# Swapping side chains on a minibinder for a Nocardia oxidoreductase

The target was a nitroreductase family deazaflavin-dependent oxidoreductase from Nocardia.

Target sequence: MEPGGRGPTARAPRVAGRAPGLAVVVHRGRSSGRRYRTPVTVFARDGVYRVALTYGREVDWLKNILAAGEFELEINGRTETVRAPVVRHDPKASWAPPGVRQALSALGAEFYVEAPRA

Starting binder sequence: PGGGAYNLYKSLFKIFEKYYYKKAPNNPRFRRILRRLRRRLRRLAEEEDDEEADPEDAQDIASLQAEFFEALAAA

The two are predicted to dock like this:
Amino acid sequence: MEPGGRGPTARAPRVAGRAPGLAVVVHRGRSSGRRYRTPVTVFARDGVYRVALTYGREVDWLKNILAAGEFELEINGRTETVRAPVVRHDPKASWAPPGVRQALSALGAEFYVEAPRA
Amino acid sequence: PGGGAYNLYKSLFKIFEKYYYKKAPNNPRFRRILRRLRRRLRRLAEEEDDEEADPEDAQDIASLQAEFFEALAAA
């Protein structure tokens, strides 16, 4: 078994233009009130954050941020309050860059969550 | 959902292999992504997906997904 420990602490790639990047959604349980941190891949473009729902719509982090109407996003070494997340349906993933679009379609990832950038 | 991590790794592996292997089989970044995907699939298959994904696995999946989508967008 591998010893515990994360890989190198190299900075995640910055999210710029159409390129996706690693981010963390900070959310609270609807019943417990506990704070959770869920890593996601985020696309930032035209003043909007998008996250493909590659695990579908039944994941707790999504349910939590929709119920709260806002969440914190740890991205590019900073934390930002993001409001009004909305689930969108796009069966062809036309919102995504070429290449990614085809991959999302093949994964059956027809939904994404979208929120305006502060 | 149980088994979701295995299915996601498997789907990413299949799509990455299909879309990228033909274009840049020697790219070190893509070779690293493919090696990590293979390792995770082997581990999960050997355990028959009986373990819950720990936080390190959740981080690893998100990181691989980000690298994978970034590479596809740049291609």

All structures and binding changes here were predicted by a computational model, not observed in experiments.

## Step 1: A66T

The swap A66T, in binder helix 3, came out ahead of the start in the prediction and became the current lead. Alanine had rested against target Thr41 with a backbone hydrogen bond. Threonine kept both, added a side-chain hydrogen bond to Thr41 and reached target Gly21 and Leu22. Its hydroxyl and methyl groups probably outweighed contacts lost by binder Ala62 and Phe69.

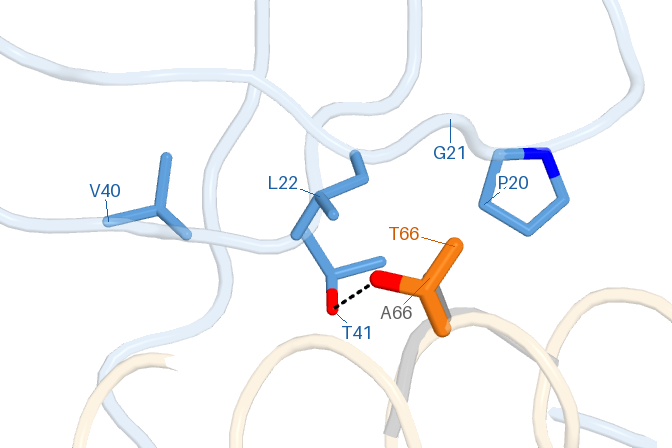
A66T beside target Gly21, Leu22 and Thr41, with the old side chain gray, the new one orange and target residues blue. Only one of the repeated predictions is pictured each time, with dashes for its possible hydrogen bonds; the description keeps to bonds found in a majority of the models.

## Step 2: S11R, I61L, T66A

With S11R, I61L and T66A, the binder was less likely to bind, by the model, and the current lead stood. Arg11 in helix 1 hydrogen-bonded to the backbone of target Leu107, but Leu61 loosened the contact with target Tyr55, and Ala66 surrendered the hydroxyl bond to target Thr41. Reversing step 1 plausibly contributed.

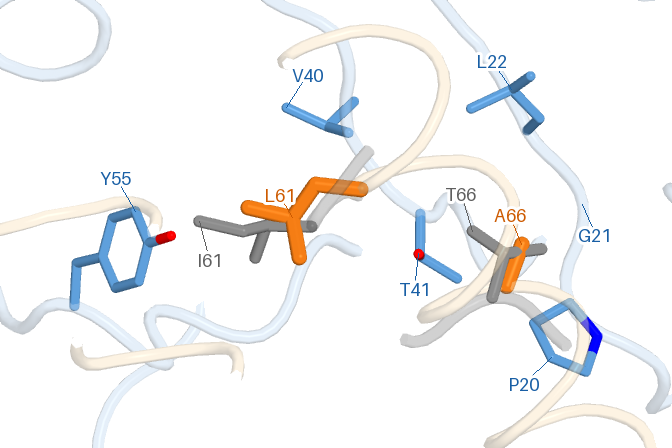
T66A and I61L with target Leu22, Thr41 and Tyr55.

## Step 3: I15V, K23M, L72A

Together, I15V, K23M and L72A came out ahead in the prediction and were kept. The smaller Val15 and Ala72 released target Ala103 and Gly99, respectively, while Met23 gained a contact with target Gln102. Binder Tyr19 now lay against Ala103 and hydrogen-bonded to the Gly99 backbone, suggesting that trimming its neighbours had made room for it.

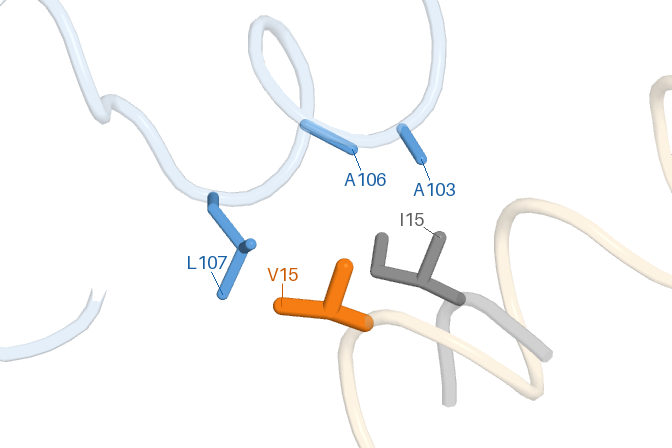
I15V with target Ala103, Ala106 and Leu107.

## Step 4: G4T, E70Q

G4T and E70Q made binding more likely, by the model, and both joined the current lead. Binder position 4 had no lasting contact before or after. In helix 3, Gln70 stayed against target Pro20 and added a hydrogen bond to its backbone. This may explain the gain, since an amide can donate to a carbonyl and charged glutamate cannot.

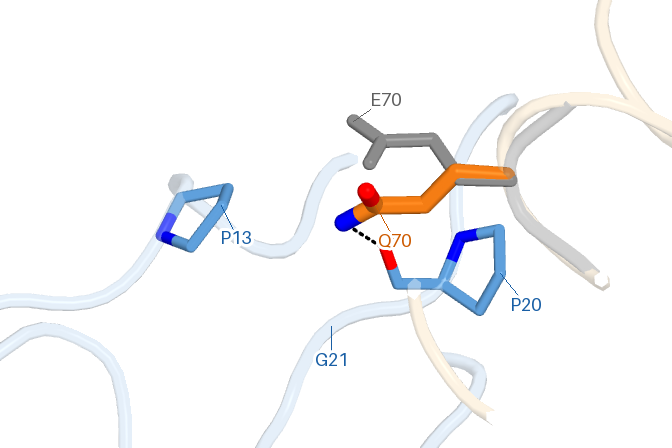
E70Q with target Pro13, Pro20 and Gly21.

## Step 5: S11W, A58F, Q59L

The combination of S11W, A58F and Q59L fell far behind in the prediction and was dropped. Binder Ala58 had sat against target Pro39, with Ser11 and Gln59 only grazing the target. The variant could not be placed reliably, so crowding by the new aromatic rings remained a guess.

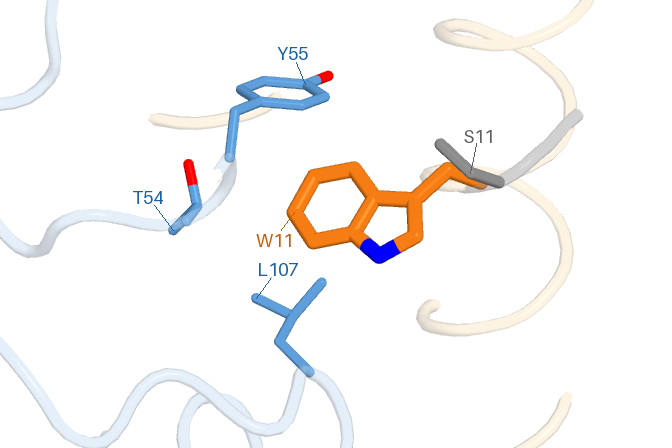
S11W laid onto the earlier design's pose, with target Thr54, Tyr55 and Leu107.

## Step 6: L8E, F16W, T66D

By the model, L8E, F16W and T66D left the binder far less likely to bind, and none was kept. Its position on the target became uncertain. Binder Leu8 and Phe16 had made only marginal contacts, whereas Thr66 had nestled among target Gly21, Leu22 and Thr41, where burying a negative charge could be costly.

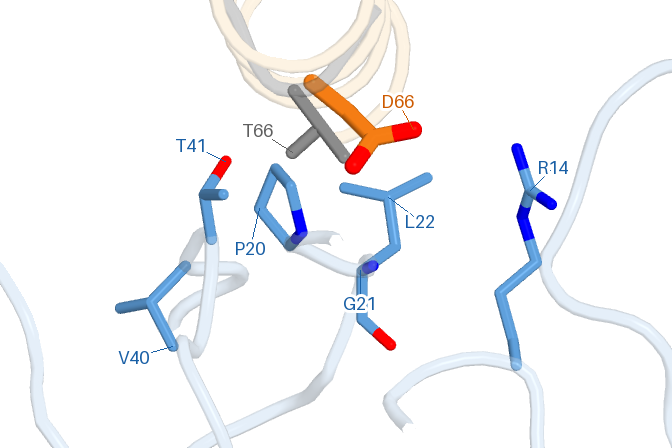
T66D with target Gly21, Leu22 and Thr41.

## Step 7: L8H, Y19T

Two helix 1 swaps, L8H and Y19T, came out far behind in the prediction and were discarded. His8 met target Tyr55 more fully than leucine had. Thr19, however, lost tyrosine's bond to target Gly99 and its contact with Gln102, and only brushed Ala103. Threonine's hydroxyl presumably could not reach as far.

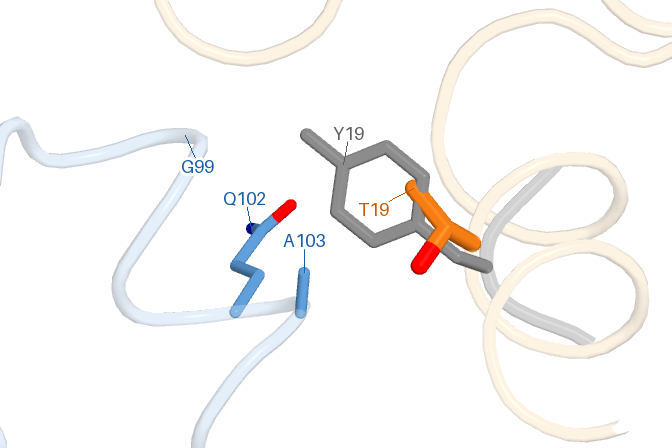
Y19T with target Gly99, Gln102 and Ala103.

## Step 8: F16D, Y19F

Pairing F16D with Y19F made binding far less likely, by the model, so the current lead stayed. Lacking the hydroxyl, Phe19 lost the bond to target Gly99 and lay against Leu107 instead. Binder Val15 and Met23 lost their contacts, and gains such as a salt bridge from binder Glu52 to target Arg34 did not compensate. Asp16, which made no lasting contact, may also have unsettled helix 1.

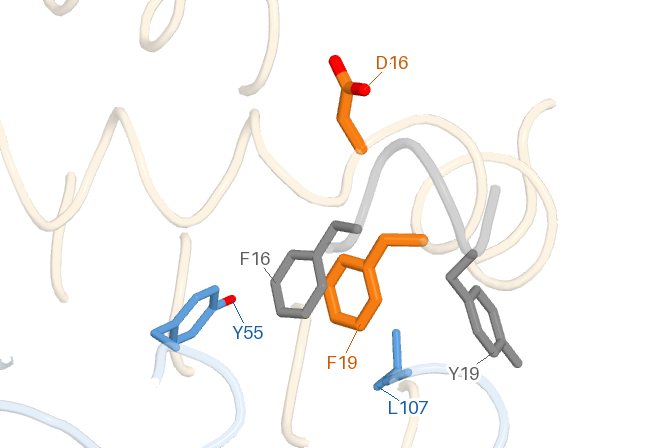
Y19F and F16D with target Tyr55 and Leu107, the old binder laid onto the new pose.

## Step 9: M23L, Q59R

The variant with M23L and Q59R came out behind in the prediction and was set aside. Leu23 touched target Gln102 as methionine had, and Arg59 still skimmed target Pro39, though no longer Leu22. These small differences did not explain the result.

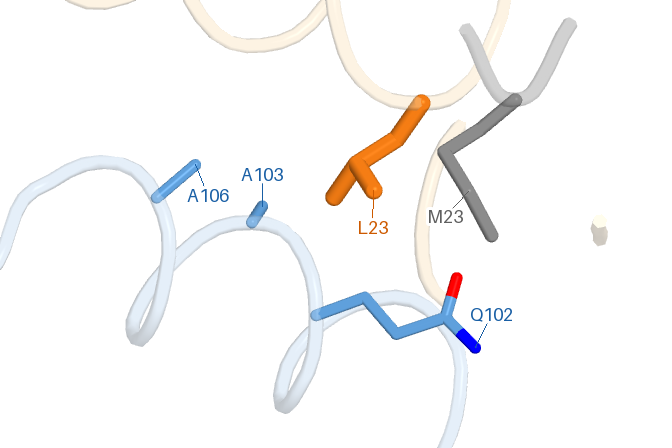
M23L with target Gln102, Ala103 and Ala106.

## Step 10: V15F, T66L

V15F and T66L put the design far behind in the prediction and were not retained. Leu66 kept only a backbone hydrogen bond to target Thr41, and Phe15 lost target Ala106. The binder shifted, separating its Tyr19 and Met23 from target Gln102 and breaking the Gly99 bond. Either larger side chain may have been too bulky.

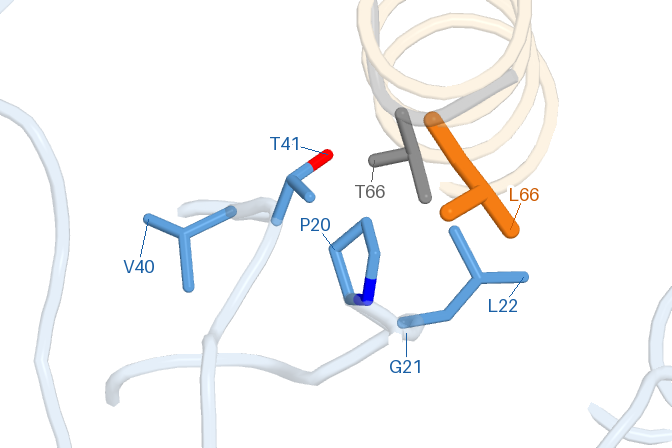
T66L with target Pro20, Gly21, Leu22 and Thr41.

## Step 11: S11A, F16Y

Carrying S11A and F16Y, the binder was far less likely to bind, by the model, and both swaps were dropped. Ala11 lost a faint contact with target Tyr55, while position 16 still grazed target Leu107. The likelier damage was indirect: binder Val15 left target Ala106, and binder Tyr19 lost its bond to target Gly99.

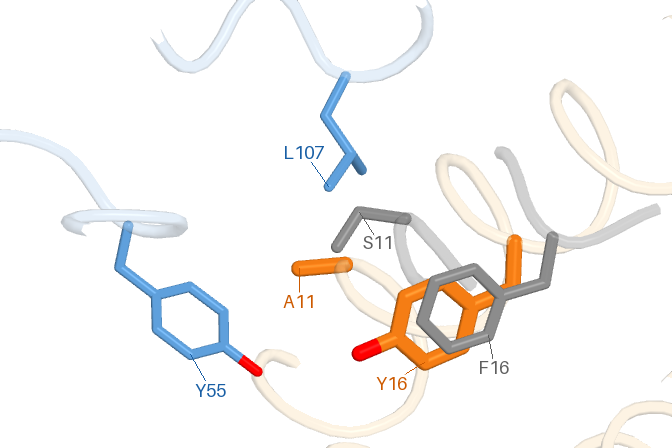
F16Y and S11A with target Tyr55 and Leu107.

## Step 12: A24L

The lone swap A24L, in a binder loop, came out far behind in the prediction, leaving the current lead unchanged. Neither residue held a contact with the target. Binder Phe68 gained target Ala103, but binder Tyr19 again lost its Gly99 bond, hinting that bulk in this loop disturbed the seating of helix 1.

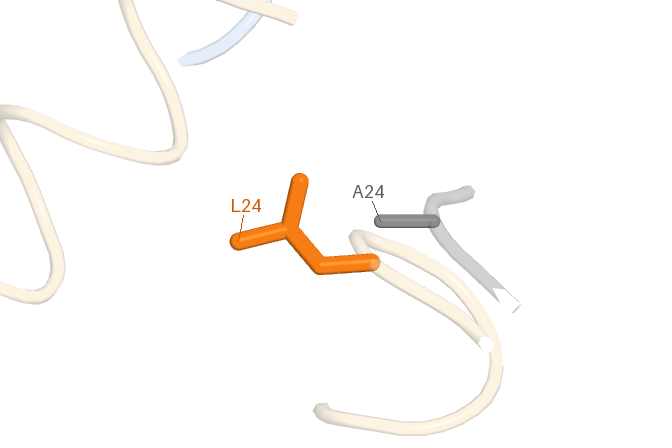
A24L, with no target residue near enough to draw.

## Step 13: L8R, S11R, I61F

L8R, S11R and I61F gave a design more likely to bind, by the model, which became the current lead. Arg8 settled against target Tyr55, and Arg11 lay along target Leu107 and hydrogen-bonded to its backbone, roles suited to a long side chain with a donor tip. Binder Tyr9 and Leu12 joined these patches, while Phe61 made no lasting contact. S11R had formed the same bond in step 2, so that setback probably came from its companions.

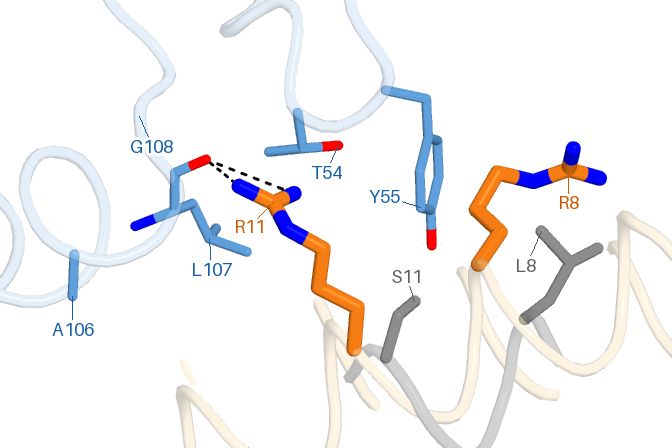
S11R and L8R with target Tyr55, Leu107 and Gly108.

## Step 14: F69V

On its own, F69V in helix 3 fell far behind in the prediction and was rejected. Phenylalanine had spanned target Thr41, Phe43, Thr54, Val100 and Leu104. Valine kept Phe43 and Val100 and picked up Pro20, while binder Ala73 lost target Pro97. The smaller side chain apparently underfilled a largely hydrophobic pocket.

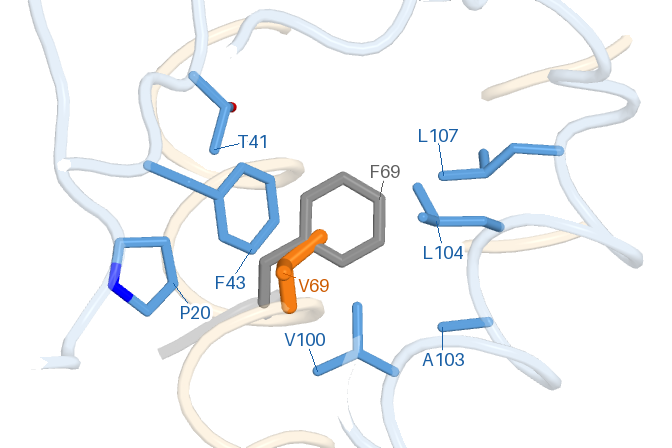
F69V with target Thr41, Phe43, Val100 and Leu104.

## Step 15: N26G, A58V

The prediction put N26G with A58V ahead, and both entered the current lead. Binder loop position 26 stayed off the interface, and Val58 met target Pro39 as alanine had. Valine might cover the proline ring better, or glycine might ease the turn, but the contacts did not settle it.

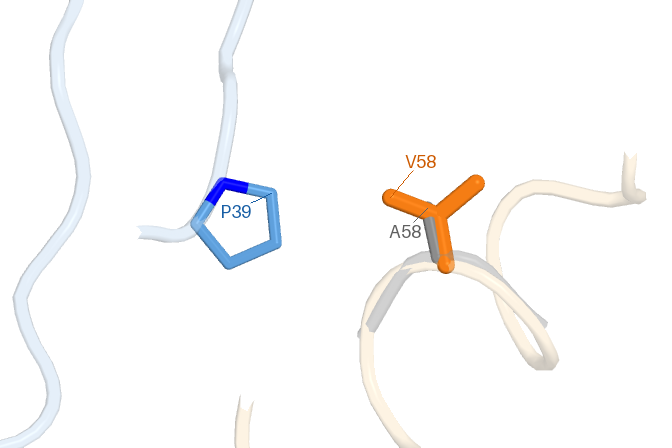
A58V with target Pro39.

## Step 16: Y19F, F69R, A73L

After Y19F, F69R and A73L, binding was far less likely, by the model, and the current lead held. No dependable arrangement of the complex emerged. Possible causes included losing the hydroxyl that bonded target Gly99, bringing a charge to the pocket by target Phe43, and crowding target Pro97.

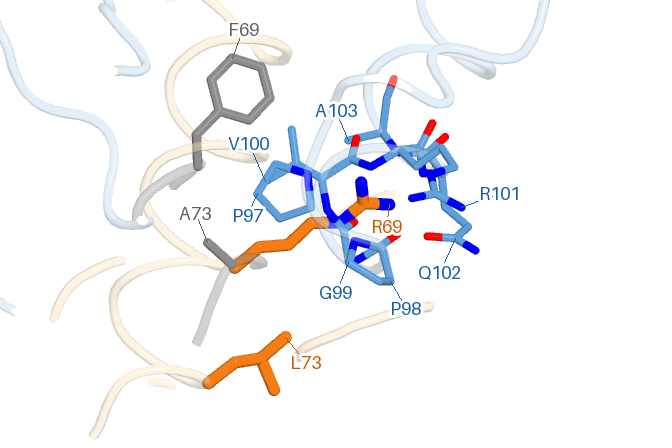
F69R and A73L laid onto the earlier design's pose, with target Pro97, Val100 and Ala103.

## Step 17: Q59F

Q59F in helix 3 came out about level in the prediction and was not adopted. Glutamine had brushed target Leu22 and Pro39, whereas phenylalanine leaned on Val24 and Pro39. Extra nonpolar contact there brought no evident benefit.

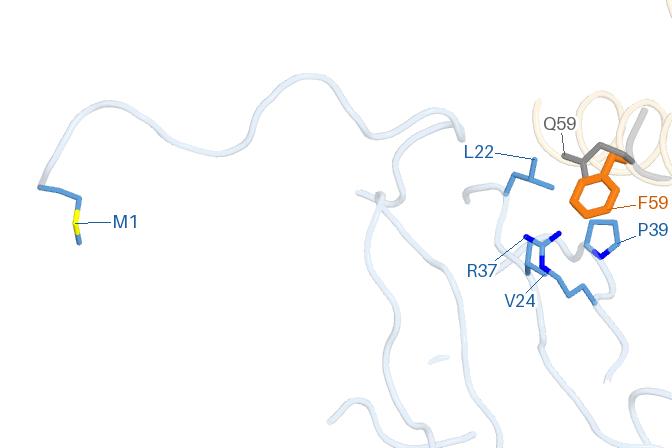
Q59F with target Leu22, Val24 and Pro39.

## The final design and what the predictions favored

The best design came from step 15 and finished far ahead of the start in the prediction, with a confidently modelled interface. It carried G4T, L8R, S11R, I15V, K23M, N26G, A58V, I61F, A66T, E70Q and L72A.

Final binder sequence: PGGTAYNRYKRLFKVFEKYYYKMAPGNPRFRRILRRLRRRLRRLAEEEDDEEADPEDVQDFASLQTEFFQAAAAA

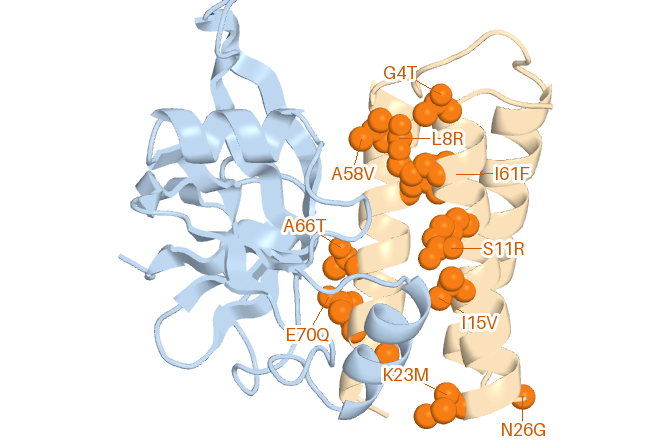
The final complex, with the target pale blue, the binder pale orange and side chains differing from the start as orange spheres.

On binder helix 3, the predictions favored a large hydrophobic ring at position 69, in the pocket around target Phe43, Val100 and Leu104, and a compact hydroxyl-bearing threonine at 66, facing target Thr41. Single swaps supported both. Less directly supported were the amides of Gln65 and Gln70, bonding to target Thr41, Thr54 and the Pro20 backbone, and small nonpolar residues at binder positions 58, 62, 72 and 73.

On helix 1, they favored tyrosine at 19, reaching the backbone of target Gly99. Once that bond had formed, every variant that lost it fell far behind, though no swap tested Tyr19 alone. The favored design flanked it with nonpolar Val15 and Met23 and set Arg8 and Arg11 against target Tyr55 and Leu107.

The predictions argued against shrinking binder Phe69 or putting leucine at loop position 24. Combined swaps also cautioned against charge at 66 or 69, bulk at 15 or 66, and replacing Phe16 or Tyr19.